# Minibinder interface with a Kingdonia uniflora leucine-rich repeat protein

The target is a leucine-rich repeat-containing N-terminal plant-type domain-containing protein from Kingdonia uniflora: MVYLPFFILLCTGTAATFGNMSDRLALIAFKEKITPDPLGVMSSWNDSVHFCNWTGATCSDVHRERIMFLELQSLKLVSSISPSIGNLTFLIGINLESNGFSGEIPQEFGRLLRLQHLNLSDNSLDVGGGNRFTGSIPVSFSNASGLQKLDLSSNNFTGLLPVELGTLRGLYILNLEYNQLGSGSEEANDLNVISFGQLC

The starting design is an 82-residue minibinder: SSLEEFAEKLKEELESIDPNAKVDVKVEYEDDSDDGKSKVAILSIFVKAPPDVFQEIIALIVQRLAKLNLPNLRIRIRIEDI

Modelled complex:
Amino acid sequence: MVYLPFFILLCTGTAATFGNMSDRLALIAFKEKITPDPLGVMSSWNDSVHFCNWTGATCSDVHRERIMFLELQSLKLVSSISPSIGNLTFLIGINLESNGFSGEIPQEFGRLLRLQHLNLSDNSLDVGGGNRFTGSIPVSFSNASGLQKLDLSSNNFTGLLPVELGTLRGLYILNLEYNQLGSGSEEANDLNVISFGQLC
Amino acid sequence: SSLEEFAEKLKEELESIDPNAKVDVKVEYEDDSDDGKSKVAILSIFVKAPPDVFQEIIALIVQRLAKLNLPNLRIRIRIEDI
Repeated sequence: MVYLPFFILLCTGTAATFGNMSDRLALIAFKEKITPDPLGVMSSWNDSVHFCNWTGATCSDVHRERIMFLELQSLKLVSSISPSIGNLTFLIGINLESNGFSGEIPQEFGRLLRLQHLNLSDNSLDVGGGNRFTGSIPVSFSNASGLQKLDLSSNNFTGLLPVELGTLRGLYILNLEYNQLGSGSEEANDLNVISFGQLC
Repeated sequence: SSLEEFAEKLKEELESIDPNAKVDVKVEYEDDSDDGKSKVAILSIFVKAPPDVFQEIIALIVQRLAKLNLPNLRIRIRIEDI
């Protein structure tokens, strides 16, 4: 009963797999939210391909096999954004532009301390179905203190702008165009009570 | 006093932050698509400035918008490097 090769293989495989296993599991959880995928892009995300070679995924050369970029722009993906995104702690850039992502931005984005570039433009993101007092743009973005470029344009965000966005010291592009941001949100049937002459 | 006056004052305040800043604050109105009886105001804020003043620009914009008590207002913000 001496099978050291099996034990060594498990340790070697477990060490290499465990070093990037949380990223792989987070990406699998992200993929599971996507339905439909009409271009078949996520089909490359399978066990026969290492996740560093999955379409849209780019790994770090410095932080051995940790994902640095997730770039899935303009792929007709329909999904919510999985909270598992917050486990991809080596992410520097995320681009999900021009898809059918819907629902709220997970607060777990605030765990991405290395995140510099976030582009979620041209999707269907909004306040979500939860508490209206939480707003549409998560306050937890202020925890992602490395943010340099934030593009949330062309979505369905409503509510108040979080004052905490002003604390992002590295930010040099902020695009919130083409949303429904304002002093408040209203149901469509109640929009008849608006007066534009009552400012100041 | 009107949204246009708010926009002019905001533009002046933003310009005062940095002499190299280029600021455009515009007000537009669209008909509400659901009933056609009301208007949606659109306040568009465009700022090109050196990044070292972005924190002050963002803070001012957020502070002034928080005092704006208008339902059915849409906000467009774009802030970028010169």

The site spans target residues Gly159 to Glu186. The binder's third strand forms backbone hydrogen bonds with target Tyr172, Leu174, Leu176 and Leu181, while its second helix covers a largely nonpolar patch including target Val163, Leu165, Gly166 and Leu171. All structures and outcomes here are computational predictions, untested by experiment.

## The second helix and third strand

The sequence containing Q55E, L73M and R76F is predicted to bind far more loosely than the starting design. Originally, binder Gln55 rests on target Gly166, Leu73 grazes Leu181 and Gly182, and Arg76 lies against Glu177 and Tyr178. Losing a positive charge beside Glu177 may hurt, but the candidate cannot be placed reliably and no change is isolated.

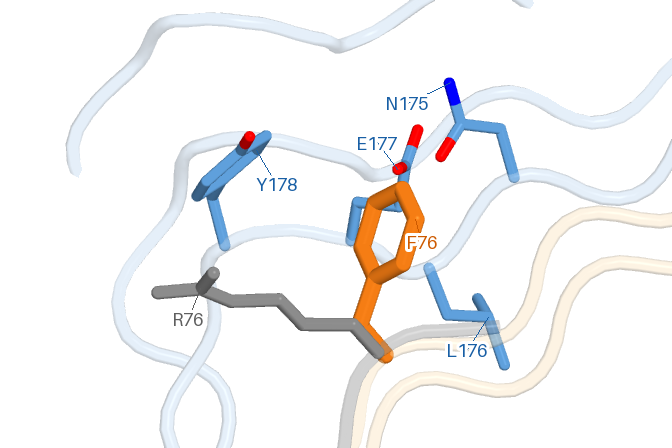
R76F near target Glu177 and Tyr178, overlaid on the earlier pose, with the old side chain gray, the new one orange and target residues blue. These views use one predicted model apiece and draw its polar contacts as dashes; a bond that most other predictions lack is treated as absent in the text.

With K39W, I58H and I75D, the binder likely ranks far below the starting design, again without a dependable pose. Binder Lys39 has no steady target contact, but Ile58 sits among target Leu165, Leu171 and Leu174, and Ile75 meets Leu181. Polar replacements plausibly suit these leucines poorly, though the three effects cannot be separated.

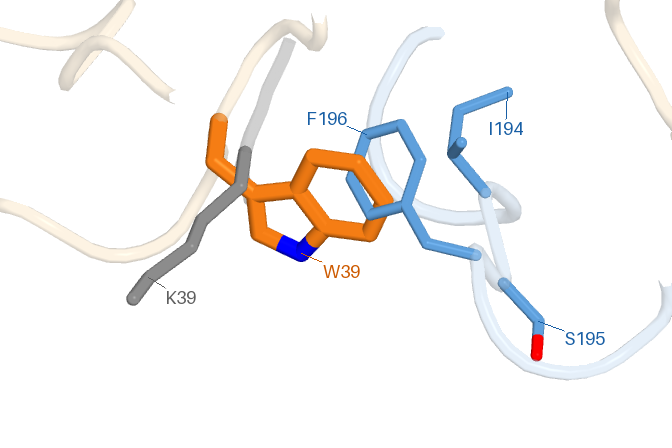
K39W overlaid on the earlier pose, with target Ile194, Ser195 and Phe196.

With F54L included, the binder is expected to outbind the starting design. Binder Phe54 touches target Leu171 and Tyr172, whereas leucine keeps only Tyr172. The pose shifts, bringing binder Ile58 against Tyr172, Val62 against Gly166 and Ile75 against Gly182. The smaller side chain may let the helix settle more snugly. This candidate becomes the best design so far.

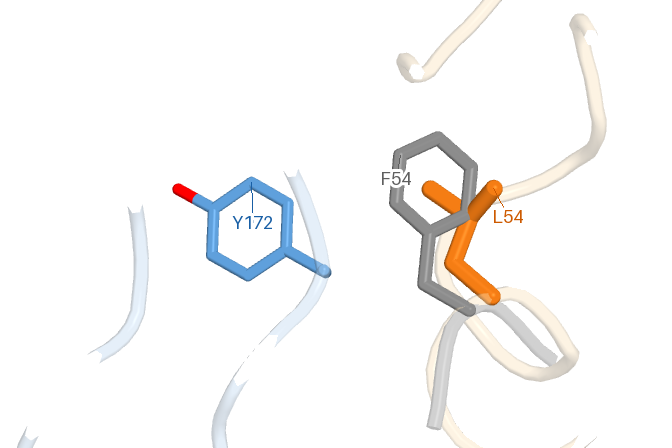
F54L beside target Tyr172, with the old binder overlaid on the new pose.

## The first helix and the loop before the third strand

The sequence containing L3K is predicted to bind more tightly, and the change is kept. Neither leucine nor lysine at this first-helix position touches the target steadily. Binder Asp81 gains contact with target Tyr172, but the contacts offer no clear explanation.

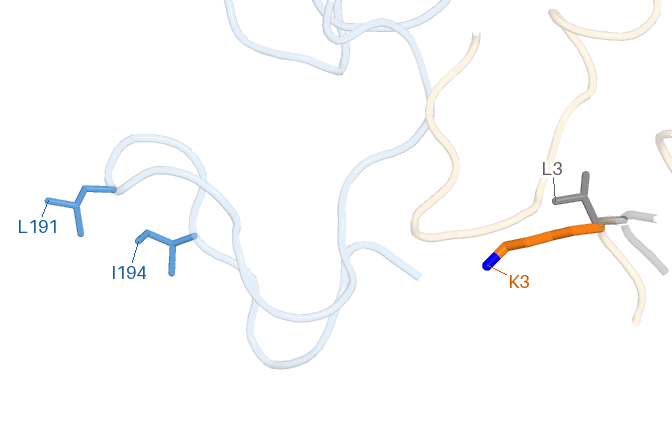
L3K with target Leu191 and Ile194.

With L70V, the binder likely ranks below the best design so far. The backbone of binder Leu70 hydrogen-bonds to target Ser183. Valine loses that link, and binder Leu73 loses its own backbone bond to Ser183. Leucine may help shape this loop.

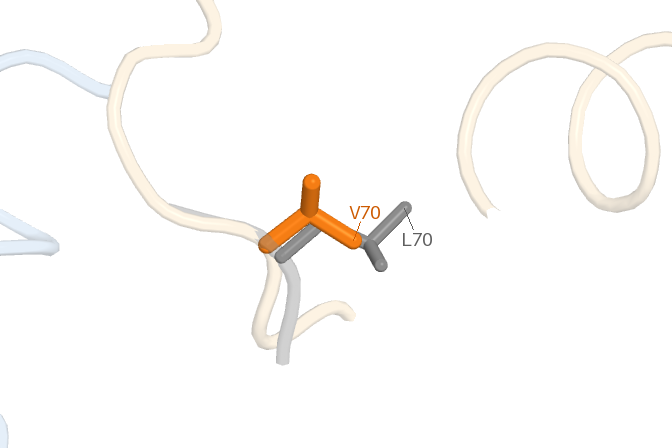
L70V with the old binder overlaid on the new pose and no target residue close enough to draw.

## Around target Tyr172 and Leu181

Carrying L54E, the binder is expected to fall far short of the best design so far. Glutamate still touches target Tyr172, and binder Arg74 gains contact with Gln180, so lost contacts are not the explanation. Placing a charge in this nonpolar setting is probably costly.

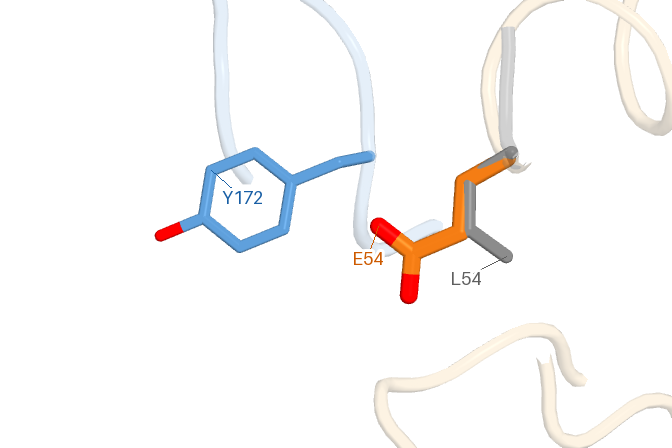
L54E beside target Tyr172, with the old binder overlaid on the new pose.

The sequence containing I75V is predicted to bind more loosely. Valine keeps the backbone bond to target Leu181 but loses isoleucine's packing against Leu181 and Gly182. It appears too short to fill the space.

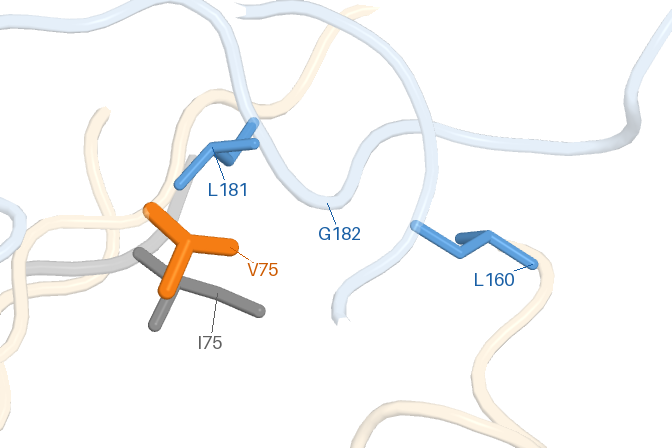
I75V with target Leu160, Leu181 and Gly182.

With L54Y, the binder likely ranks far below the best design so far. Tyrosine reaches target Leu171 as well as Tyr172 and hydrogen-bonds to the Tyr172 backbone. However, the pose shifts: binder Gln55 and Val62 lose their links to target Gly166, and Ala66 leaves Val163. As with phenylalanine, a ring here seems to unseat the helix.

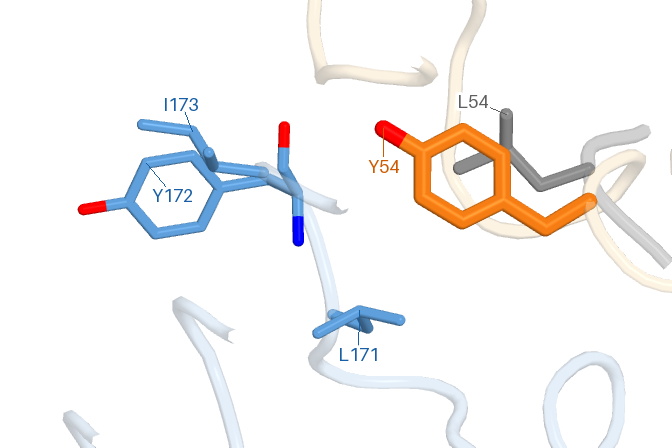
L54Y with target Leu171, Tyr172 and Ile173, with the old binder overlaid on the new pose.

When I75F and R78K are included, the binder is expected to outbind the best design so far, and both carry forward. Binder Phe75 extends isoleucine's contacts with target Leu181 and Gly182 to Ser183. Lys78 stays against target Asn175 and Glu177 but lacks arginine's salt bridge to Glu177. Fuller packing at position 75 is a plausible cause, although neither change is tested alone.

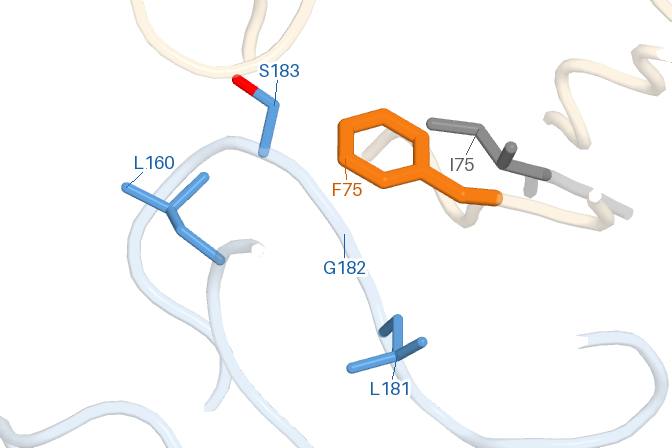
I75F with target Leu160, Leu181, Gly182 and Ser183.

## Around target Ser183 and Gly166

The sequence containing L73Y is predicted to bind more tightly and becomes the best design so far. Tyrosine retains leucine's backbone bond to target Ser183 and also lies against that residue. Binder Asn72 gains a backbone bond to target Gly184, while binder Leu68 releases Ser183. The ring may steady this end of the strand pairing.

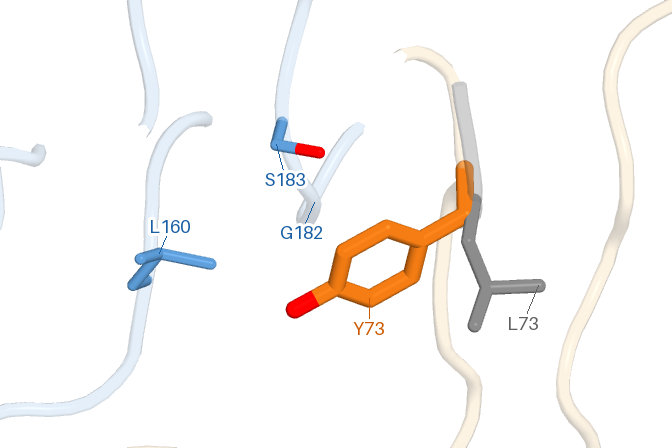
L73Y with target Leu160, Gly182 and Ser183.

With A59Q, the binder likely ranks alongside the best design so far, and the change is not kept. Binder Ala59 rests on target Gly166, which glutamine only brushes. The longer side chain seems tolerated without adding anything.

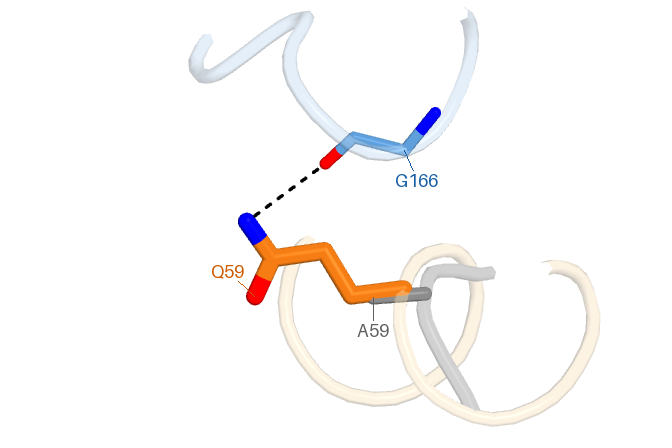
A59Q beside target Gly166.

With L54F and R74Y included, the binder is expected to underperform the best design so far by a wide margin. Binder Phe54 regains target Leu171, but Ile58 loses Tyr172 and Ala59 loses Gly166. Tyr74 still touches target Gln180 and Leu181, without arginine's hydrogen bond to Gln180. Phenylalanine has already fared worse than leucine at position 54, so the cost of R74Y is uncertain.

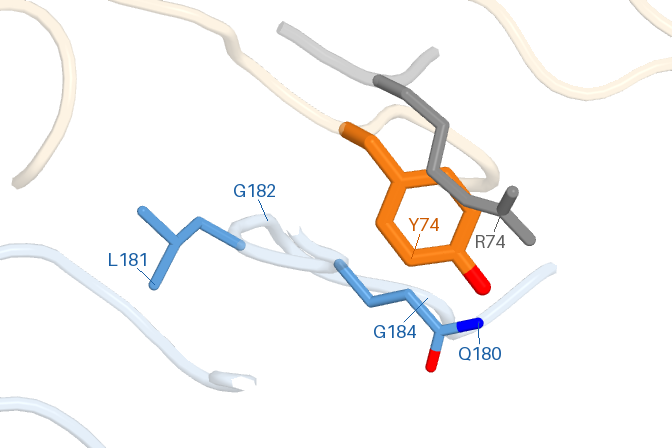
R74Y with target Gln180, Leu181, Gly182 and Gly184.

The sequence containing L70S is predicted to bind far more loosely. Serine keeps leucine's backbone bond to target Ser183, yet the pose shifts. Binder Asn72 loses its backbone bonds to Ser183 and Gly184, and Tyr73 no longer rests against Ser183. Together with the valine result, this suggests that leucine's size and shape support the loop.

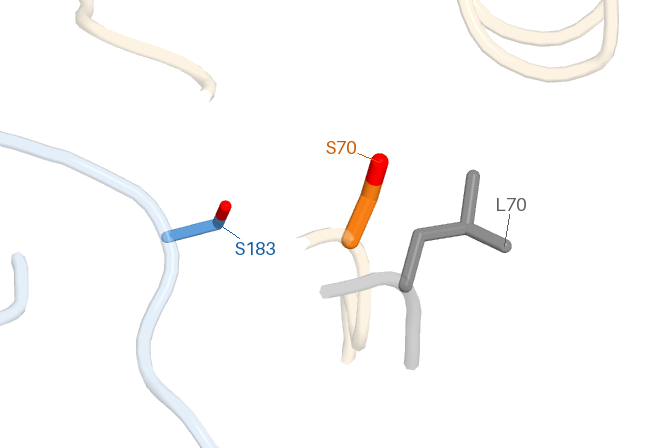
L70S beside target Ser183.

## The nonpolar center of the interface

With I58V, F75V and K78R, the binder likely ranks far below the best design so far. Binder Ile58 sits against target Leu171, Tyr172 and Leu174, whereas valine only skims the nearby leucines. Val75 keeps target Leu181 but gives up phenylalanine's contacts with Leu160, Leu161 and Gly182. Arg78 restores the salt bridge to Glu177. Thinner packing probably outweighs that gain, consistent with I75V alone.

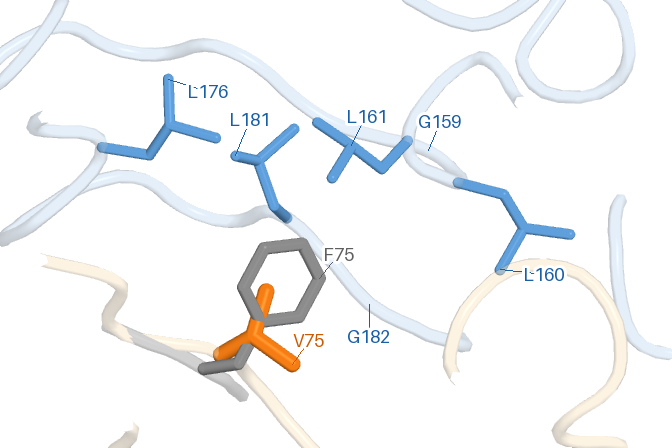
F75V with target Leu160, Leu161, Leu176, Leu181 and Gly182.

Carrying A59Q, L70M and I79K, the binder is expected to trail the best design so far by a large margin. No reliable pose emerges. A59Q alone makes little difference, which points toward the other changes. One replaces binder Leu70, bonded to target Ser183, and the other puts a charge where Ile79 meets target Leu174.

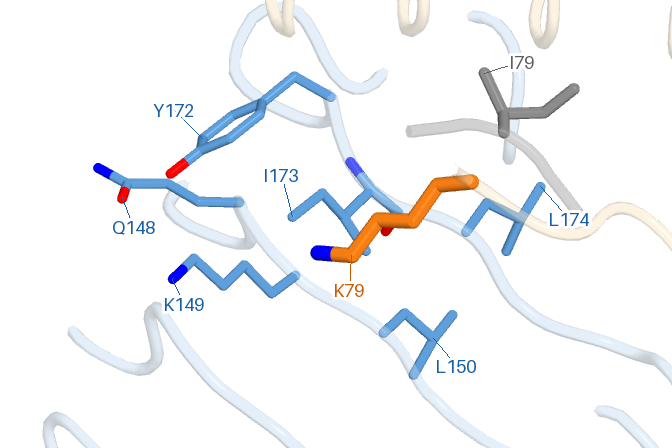
I79K overlaid on the earlier pose, with target Lys149, Tyr172, Ile173 and Leu174.

The sequence containing I79F is predicted to bind far more loosely. Like isoleucine, phenylalanine touches target Leu174 and bonds to its backbone. Elsewhere, binder Phe46 loses target Glu177 and Phe75 loses Leu160. The ring may be too bulky, disturbing the fit along the strand.

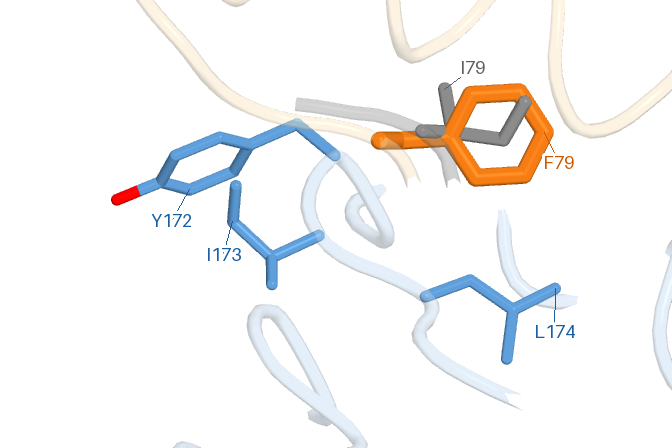
I79F with target Tyr172, Ile173 and Leu174.

With A59P, V62I and K78R, the binder likely ranks above the best design so far, and all three are kept. Binder Pro59 stays on target Gly166, Ile62 adds Leu165 to valine's contacts with Val163 and Gly166, and Arg78 regains the Glu177 salt bridge. Binder Gln55 moves its hydrogen bond from the backbone of target Gly166 to that of Gly170. Both packing and charge pairing may contribute, but their shares are unknown.

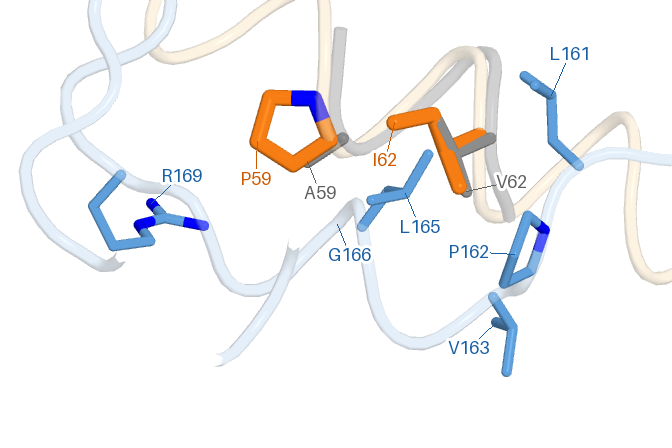
V62I and A59P with target Val163, Leu165, Gly166 and Arg169.

With F75M included, the binder is expected to track the best design so far closely, and phenylalanine stays. Methionine keeps target Leu161, Leu181 and the backbone bond, while losing Leu160 and Gly182. A long nonpolar side chain apparently serves about as well as a ring.

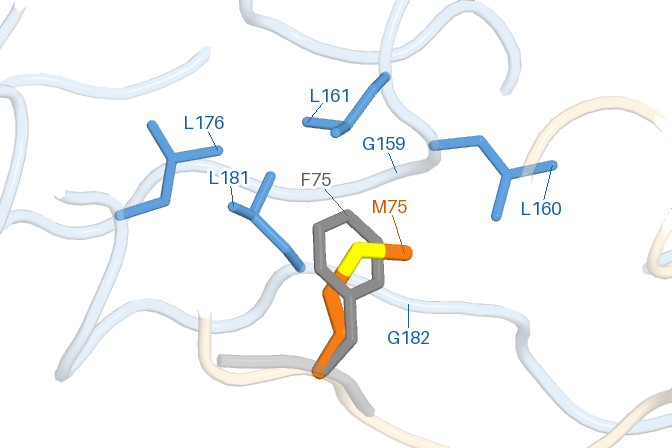
F75M with target Leu160, Leu161, Leu181 and Gly182.

## The interface as a whole

The best design overall carries L3K, F54L, A59P, V62I, L73Y and I75F, with position 78 back to arginine. It is predicted to bind far better than the starting design, with a confidently modelled interface.

Its sequence is: SSKEEFAEKLKEELESIDPNAKVDVKVEYEDDSDDGKSKVAILSIFVKAPPDVLQEIIPLIIQRLAKLNLPNYRFRIRIEDI

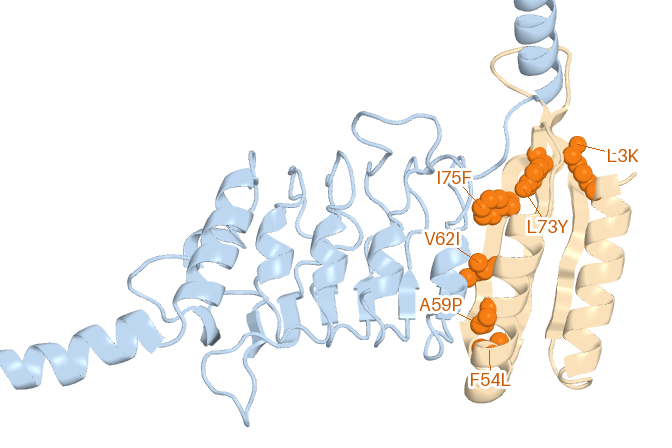
The final complex, with the target pale blue, the binder pale orange and side chains that differ from the start as orange spheres.

The predictions favor a binder strand that pairs with the backbone of target Leu174, Leu176, Leu181, Ser183 and Gly184. Along it, they favor tyrosine at binder position 73, a large nonpolar side chain such as phenylalanine or methionine at 75, and isoleucine at 79, with leucine at 70 in the preceding loop. Arg74 and Arg78 suit target Gln180 and Glu177, though neither is shown to be essential.

On the binder's second helix, they favor leucine at 54 against target Tyr172. Ile58, Pro59 and Ile62 cover the patch from target Val163 to Leu174, although these positions are supported mainly by combined changes. Lys3 is also favored, for unclear reasons.

The predictions disfavor aromatic rings at binder positions 54 and 79, glutamate at 54, valine or serine at 70, and valine at 75. Less directly, they argue against polar or charged side chains at 58, 75 and 79, which face the target's leucines.